# Nanobody substitutions against the flagellar biosynthesis repressor FlbT

Target, FlbT from Acetobacteraceae: MAGLGIRLDANDRMIINGAGIHFLTSAQIRLTNQARFLFGRQLLPPEQANTPARRIYYALQTAYVGTSEERTSALSEARYYIEIFSKETTSETARELLSSALASAEQEDLYTALKLARRIIRHEDAVLGAAKKDLGV

Starting nanobody (VHH): EVQLVESGGGLVQTGGSLRLSCTASGSNIRLYIMGWYRQVPGTQYELVAGILNDGTTKYEDSVKGRFTISRDNAKNTLYLQMNSLKPEDTGMYYCAGFSLILEKTSWGQGTQVTVSS

The predicted pose of the binder on its target:
Amino acid sequence: MAGLGIRLDANDRMIINGAGIHFLTSAQIRLTNQARFLFGRQLLPPEQANTPARRIYYALQTAYVGTSEERTSALSEARYYIEIFSKETTSETARELLSSALASAEQEDLYTALKLARRIIRHEDAVLGAAKKDLGV
Amino acid sequence: EVQLVESGGGLVQTGGSLRLSCTASGSNIRLYIMGWYRQVPGTQYELVAGILNDGTTKYEDSVKGRFTISRDNAKNTLYLQMNSLKPEDTGMYYCAGFSLILEKTSWGQGTQVTVSS
Repeated sequence: MAGLGIRLDANDRMIINGAGIHFLTSAQIRLTNQARFLFGRQLLPPEQANTPARRIYYALQTAYVGTSEERTSALSEARYYIEIFSKETTSETARELLSSALASAEQEDLYTALKLARRIIRHEDAVLGAAKKDLGV
Repeated sequence: EVQLVESGGGLVQTGGSLRLSCTASGSNIRLYIMGWYRQVPGTQYELVAGILNDGTTKYEDSVKGRFTISRDNAKNTLYLQMNSLKPEDTGMYYCAGFSLILEKTSWGQGTQVTVSS
């Protein structure tokens, strides 16, 4: 059987072409043609878009797997947050990742932009971890 | 960069209550790690209560059950409700916010809380 096989666990979510799918039980599916989709751990729930890097990821996620009506606004939102973060950050690593993510998004390579944004999230989590220790929080 | 201004401090008797406010400007605190700190003269700052960007809270043991930290993102304001106040709670109270982008803590000017016997 041609296509891409995907294994999903109970309570996994998937977004494909703007359609949200919630798997009540485990499933195996096959995508028989090309599609823009994200599933499982690739999806950031909206309530978790609570850090600067996660706001960027969520906007890029919406641009990638959202409806066509959402895409332009989502890309503008992603650019806005990337530019603010890039302007203000003192981290050369973060600035380089942000620049690459924006370049990828502008070339409509949104999957690459998402992967770069996830690396920005990992950087941000390291900053958060250090801050929590230093601040006692 | 965020600017933080505390208010609500003052003189109160043991067993009383105060509500501290910290109004932010220049940036929205929605994505910040926020906290209240206090200093007794001649000592280091100590965390009284913190609230993370995901809403998780942490309290110093001596204030648990008496103090409540909260934030109102729409008003860009952090609060500390202080109940059952004790003389040991006397000190200068500071609002602080950590920016994940700037990797920097901003501090308010402080507000004095004095609890009399």

The site comprised three stretches of the target: N50 to R55, I84 to A94, and a helix running from H123 to L135 with its tail, G136 and V137. All three CDRs of the binder and part of its framework lay against it. Numbering is sequential along each chain and follows no antibody scheme.

Every structure and binding outcome here was predicted by computation, and none was measured. Each design was made from the incumbent, the best design up to that point, and compared with it.

## I101->F

Binder I101, in CDR3, sat among target P52, F85, E88 and T89. Replacing it with phenylalanine was expected to reduce affinity greatly. The design could not be placed reliably on the target, possibly because the larger, rigid ring fitted poorly in a space that suited isoleucine.

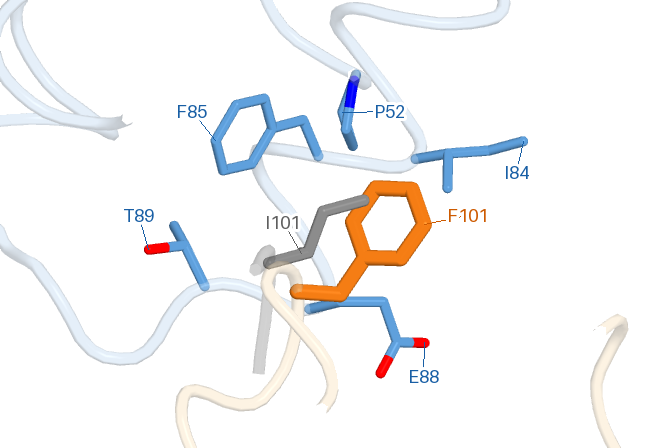
I101->F beside target P52, I84, F85, E88 and T89, with the old side chain gray, the new one orange and target residues blue. The close-ups each come from a single predicted structure, whose polar contacts are dashed; the discussion ignores those that don't recur across predictions.

## G50->F/L102->F

Binder G50 in CDR2 grazed target V137, while L102 in CDR3 rested against target E88. Phenylalanine at both positions was expected to reduce affinity sharply. No dependable binding arrangement emerged. Crowding is plausible, especially where a ring replaced glycine, but neither substitution was tried alone.

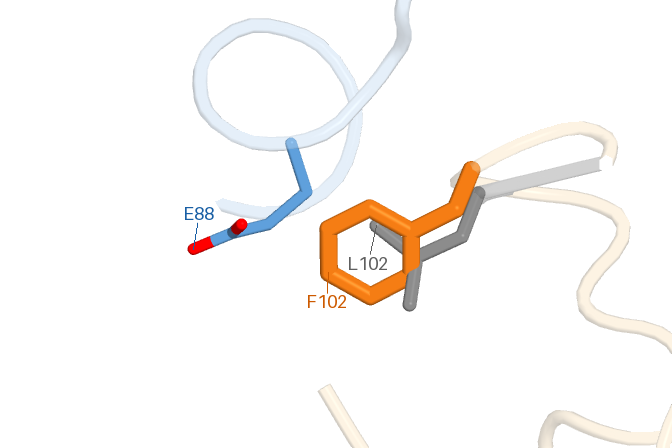
L102->F beside target E88.

## R30->I/N53->S

In CDR1, binder R30 lay near the similarly charged target R55, and in CDR2, N53 hydrogen-bonded to the backbone of target N50. The change to isoleucine and serine was expected to reduce affinity by a wide margin. The modelled complex was too uncertain to explain why, but removing a repulsive charge was evidently not enough to make this pair favorable.

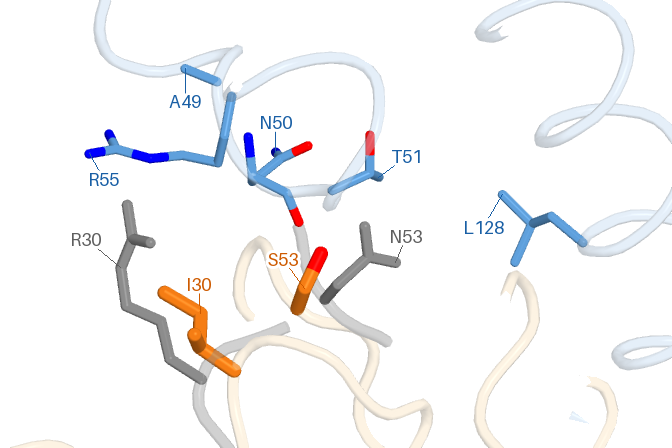
R30->I/N53->S, superposed, near target A49, N50, T51, R55 and L128.

## R30->T/D54->H

This design replaced binder R30, beside target R55, with threonine, and CDR2 residue D54, in faint contact with target N50, with histidine. It was expected to reduce affinity severely. T30 hydrogen-bonded to target R55 and H54 remained marginal, while binder L31 came away from target N50 and T51. These modest changes do not clearly explain so large a loss.

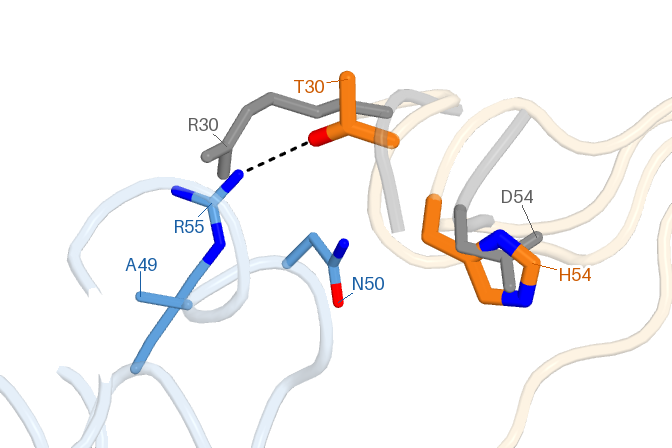
R30->T/D54->H near target A49, N50 and R55.

## I29->S

Binder I29 in CDR1 had no consistent contact with the target. Serine here was expected to enhance affinity, and the design became the incumbent.

S29 only brushed target E88, but its neighbors shifted. Binder Y32 gained contact with target T51, and I33 with target A131 and K132, while L31 left target N50, T51 and P52. The benefit was probably indirect, with the smaller side chain letting CDR1 settle differently.

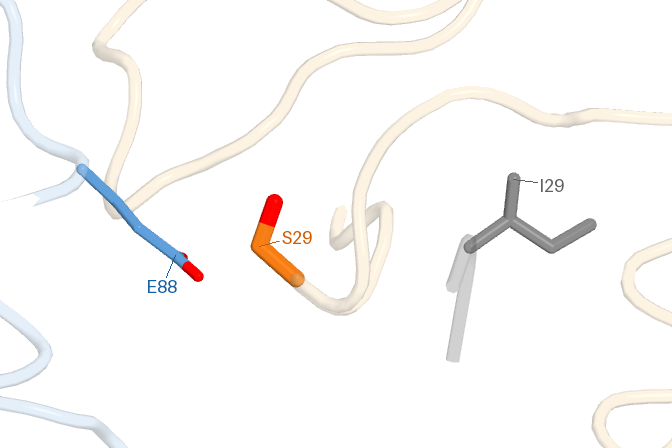
I29->S, superposed, near target E88.

## N28->S

Binder N28, also in CDR1, just reached target E88. Shortening it to serine was expected to leave affinity about the same, and the incumbent stayed. The new hydroxyl hydrogen-bonded to E88, but such a bond may do little more than replace one with water.

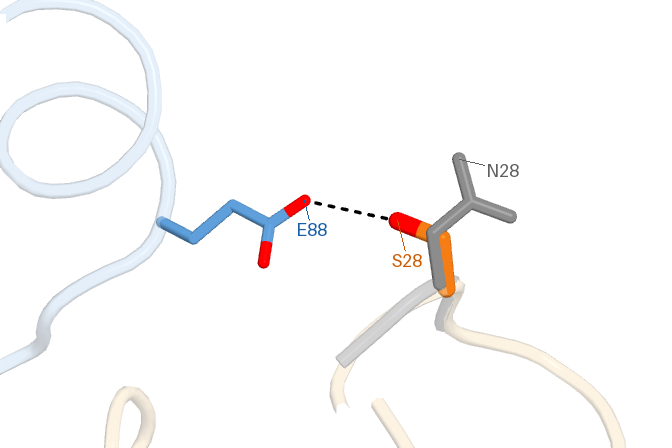
N28->S beside target E88.

## E103->G

In CDR3, binder E103 hydrogen-bonded to target S91 and H123 and lay against V127. Little change in affinity was expected from removing its side chain, and the substitution was not kept.

G103 only skimmed target T90 and V127. However, binder L102 formed a backbone-to-backbone hydrogen bond with target T90, L100 reached target P52, and I101 exchanged target T89 for I84. These adjustments may have offset the lost bonds.

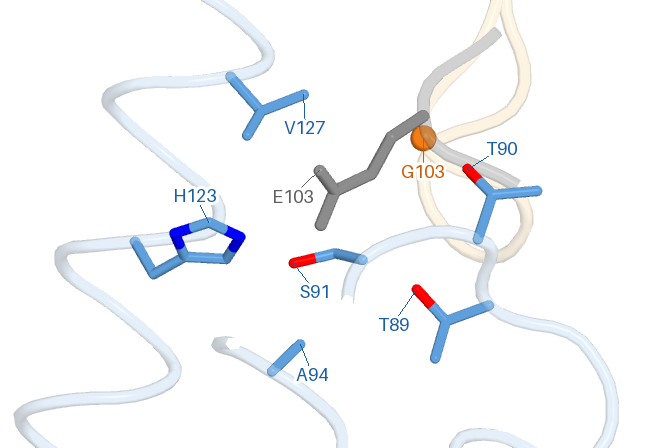
E103->G among target T89, T90, S91, A94, H123 and V127.

## G50->E/L102->F

Binder G50, at the fringe of target V137, became glutamate. L102, which touched target E88 and bonded through its backbone to target T90, became phenylalanine. Together they were expected to reduce affinity.

F102 preserved both interactions. E50 pressed against target V137, while binder I33 and L47 lost that residue and I33 also lost target A131. Displacement of these hydrophobic contacts may have outweighed the new packing that appeared in CDR3.

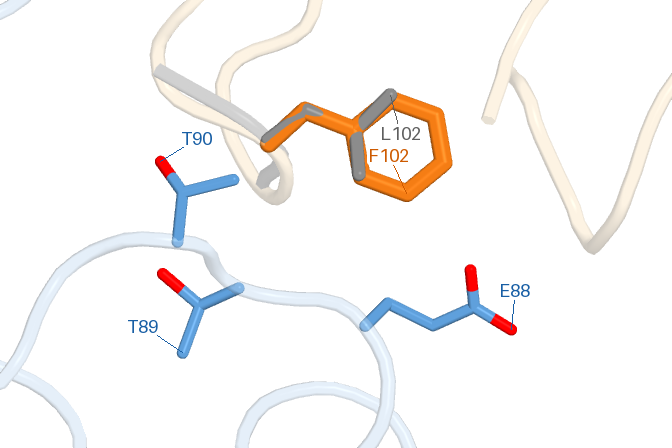
L102->F beside target E88, T89 and T90.

## A96->D/L100->G

Binder A96, at the base of CDR3, made no lasting target contact, whereas L100 nestled against target T51, E124 and L128. Aspartate and glycine in their places were expected to reduce affinity drastically. The prediction settled on no reliable complex. Glycine removed a central hydrophobic side chain and aspartate may have disturbed the base of the loop, so either could have been responsible.

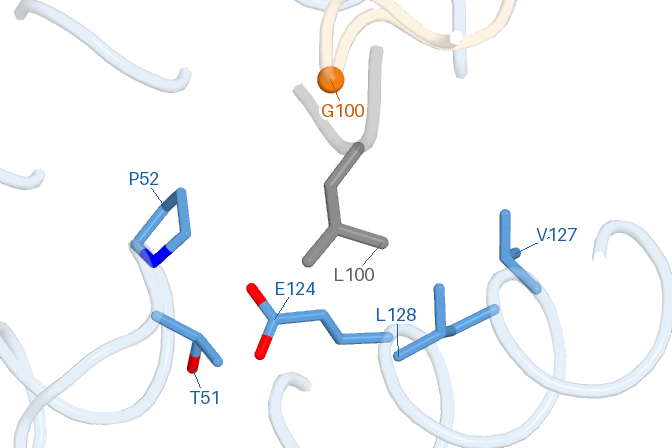
L100->G, superposed, among target T51, P52, E124, V127 and L128.

## Y32->L/G50->S

Binder Y32 in CDR1 hydrogen-bonded to the backbone of target N50 and covered T51 and P52, while binder G50 scarcely met target V137. Substituting leucine and serine was expected to reduce affinity.

L32 held no regular target contact. S50 touched target V137, but binder L47 and L52 lost it, and L52 also left target K132. As with glutamate, a side chain at position 50 seemed to displace its neighbors, although losing the tyrosine may also have mattered.

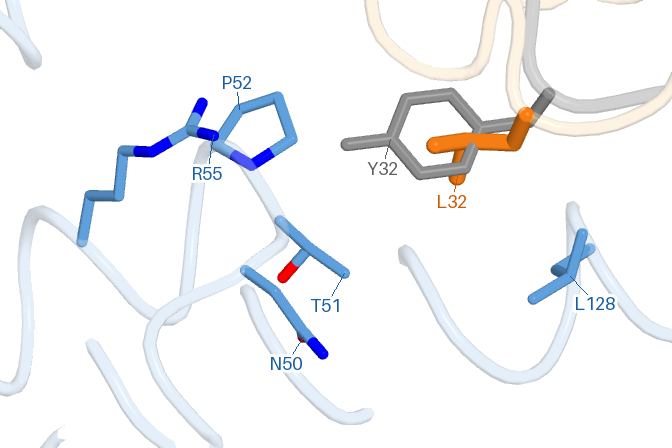
Y32->L near target N50, T51, P52, R55 and L128.

## I33->S/L102->A

Binder I33 in CDR1 spanned target L128, A131, K132, L135 and V137, and L102 leaned on target E88. Trimming them to serine and alanine was expected to reduce affinity greatly.

S33 retained only a glancing contact with target L135, and A102 only its backbone bond to target T90. Binder Y32 and L52 also lost packing. Emptying the broad hydrophobic patch under I33 seems the likelier cause, though that substitution was not isolated.

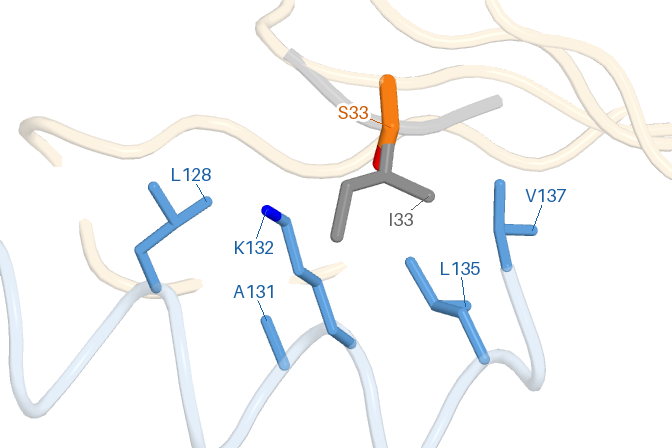
I33->S among target L128, A131, K132, L135 and V137.

## Y32->E/L52->E

Glutamate replaced both binder Y32, which contacted target N50, T51 and P52, and CDR2 residue L52, which lay on target K132 and V137. Affinity was expected to hold roughly steady, so the incumbent remained.

E32 made only slight contact, but E52 formed a salt bridge with target K132 and binder S29 gained a hydrogen bond to target E88. The polar gains may have balanced the loss of the ring.

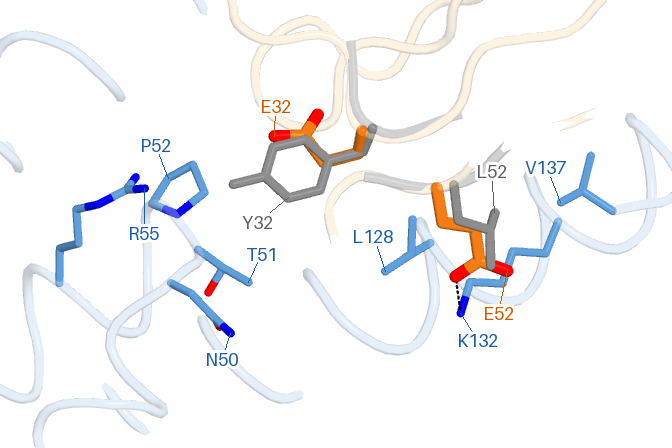
Y32->E/L52->E near target N50, T51, P52, L128, K132 and V137.

## N28->S/F98->H

Serine again replaced binder N28 near target E88, now with histidine in place of CDR3 residue F98, which touched target V127, L128 and A131. This pair was expected to enhance affinity, and both substitutions were carried forward alongside I29->S.

Binder S28 and S27 hydrogen-bonded to target E88, and L100 gained target P52, although H98 kept only target A131. Since N28->S alone had been neutral, the gain apparently required histidine, by itself or with the serine. Its smaller ring may have let the loops seat better.

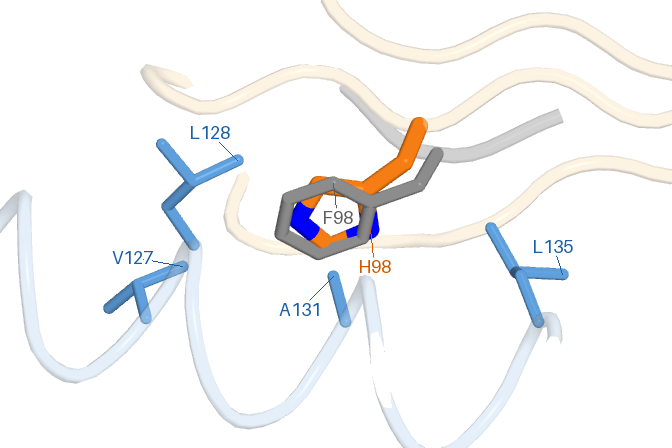
F98->H beside target V127, L128, A131 and L135.

## R30->E/Y32->I

Binder R30 still faced target R55, and Y32 now lay against target T51 and L128. Changing them to glutamate and isoleucine was expected neither to enhance nor to reduce affinity appreciably, and the pair was not retained.

E30 made a salt bridge with target R55, while I32 kept only target L128. Binder L100 and E103 lost packing against target P52 and H123, respectively, which perhaps cancelled the better charge match.

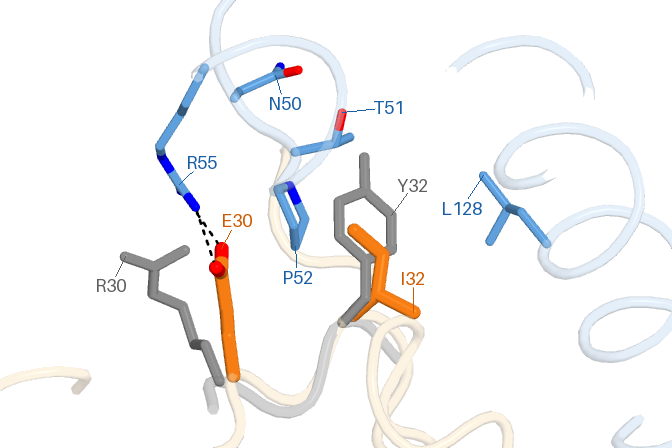
R30->E/Y32->I near target N50, T51, P52, R55 and L128.

## Y32->D/N53->F

Binder Y32, on target T51 and L128, became aspartate, and N53, by now only lightly touching target N50, became phenylalanine. The design was expected to enhance affinity and took over as the incumbent.

D32 hardly reached target P52, but F53 covered target N50, T51 and L128, apparently assuming the tyrosine's role from CDR2. The backbones of binder S28 and S29 also bonded to target E88, and L100 gained target V127. The contributions of the two substitutions could not be separated.

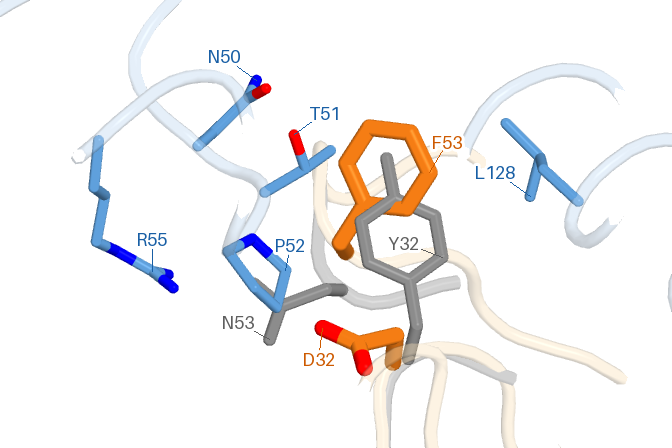
Y32->D/N53->F near target N50, T51, P52, R55 and L128.

## I101->F/L102->R

Binder I101 occupied the space between target P52, F85, E88 and T89, with L102 beside target E88. Phenylalanine and arginine here were expected to reduce affinity steeply.

F101 reached target I84 and R102 formed a salt bridge with target E88, but binder S27, S28 and S29 each lost a hydrogen bond to E88. Arginine may have competed for that carboxylate, or the ring may have displaced it. I101->F had already been strongly unfavorable alone.

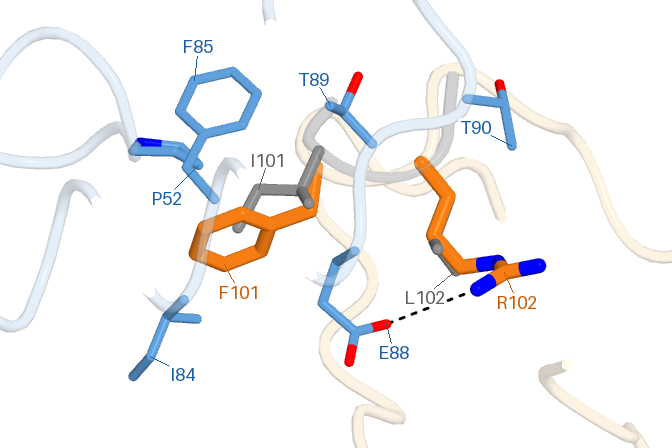
I101->F/L102->R among target P52, I84, F85, E88, T89 and T90.

## S28->K/I51->M

Binder S28 bonded to target E88 through both hydroxyl and backbone, and I51 in CDR2 lay at the edge of target V137. With lysine and methionine, expected affinity was essentially unchanged, and the incumbent stood. K28 kept the backbone bond and M51 stayed peripheral, suggesting that the hydroxyl at position 28 was dispensable.

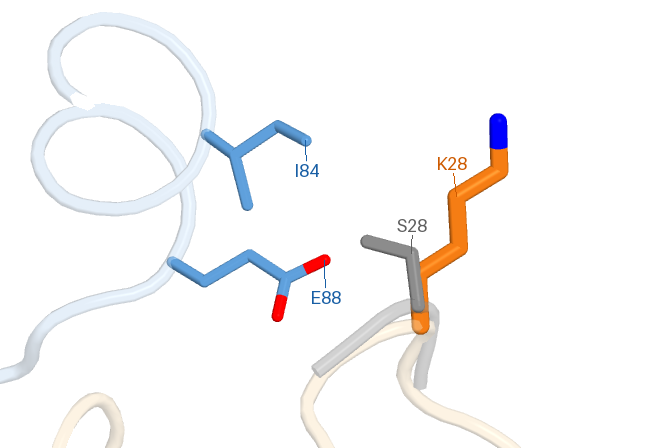
S28->K near target I84 and E88.

## N28->S/I29->S/Y32->D/N53->F/F98->H

Together these substitutions gave the best design overall, and they were expected to enhance affinity greatly over the starting nanobody.

Final sequence: EVQLVESGGGLVQTGGSLRLSCTASGSSSRLDIMGWYRQVPGTQYELVAGILFDGTTKYEDSVKGRFTISRDNAKNTLYLQMNSLKPEDTGMYYCAGHSLILEKTSWGQGTQVTVSS

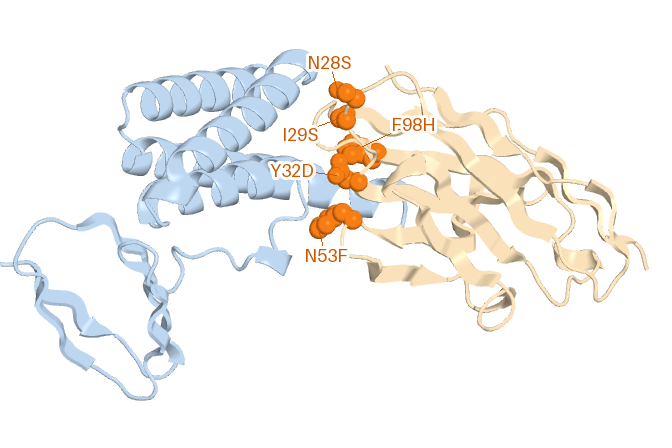
The final complex, with the target pale blue, the binder pale orange and side chains that differ from the start shown as orange spheres.

## What FlbT asked of a binder

The predictions favored a hydrophobic core of binder I33 against the target's last helix and tail, L100 between that helix and target T51 and P52, and I101 beside target P52 and F85. They also favored an aromatic ring over target T51 and L128, supplied in the end by F53 in combination with D32. Binder L47 and L52 lay against target V137, while Y37 and K58 bonded to the backbone of target L135 and G136.

Around this core, the preferred design had histidine at binder position 98 and small polar residues at 27 to 29, bonding to target E88 partly through their backbones. Serine at 29 was the only substitution predicted to help when tried alone, whereas positions 28 and 103 tolerated change.

The predictions argued against phenylalanine at binder position 101 and, on the evidence of paired substitutions, against shrinking I33 or L100 or adding a side chain at G50. Designs with new salt bridges to target R55, E88 or K132 brought no net predicted gain, so preserving the packing appeared to matter more than matching charges.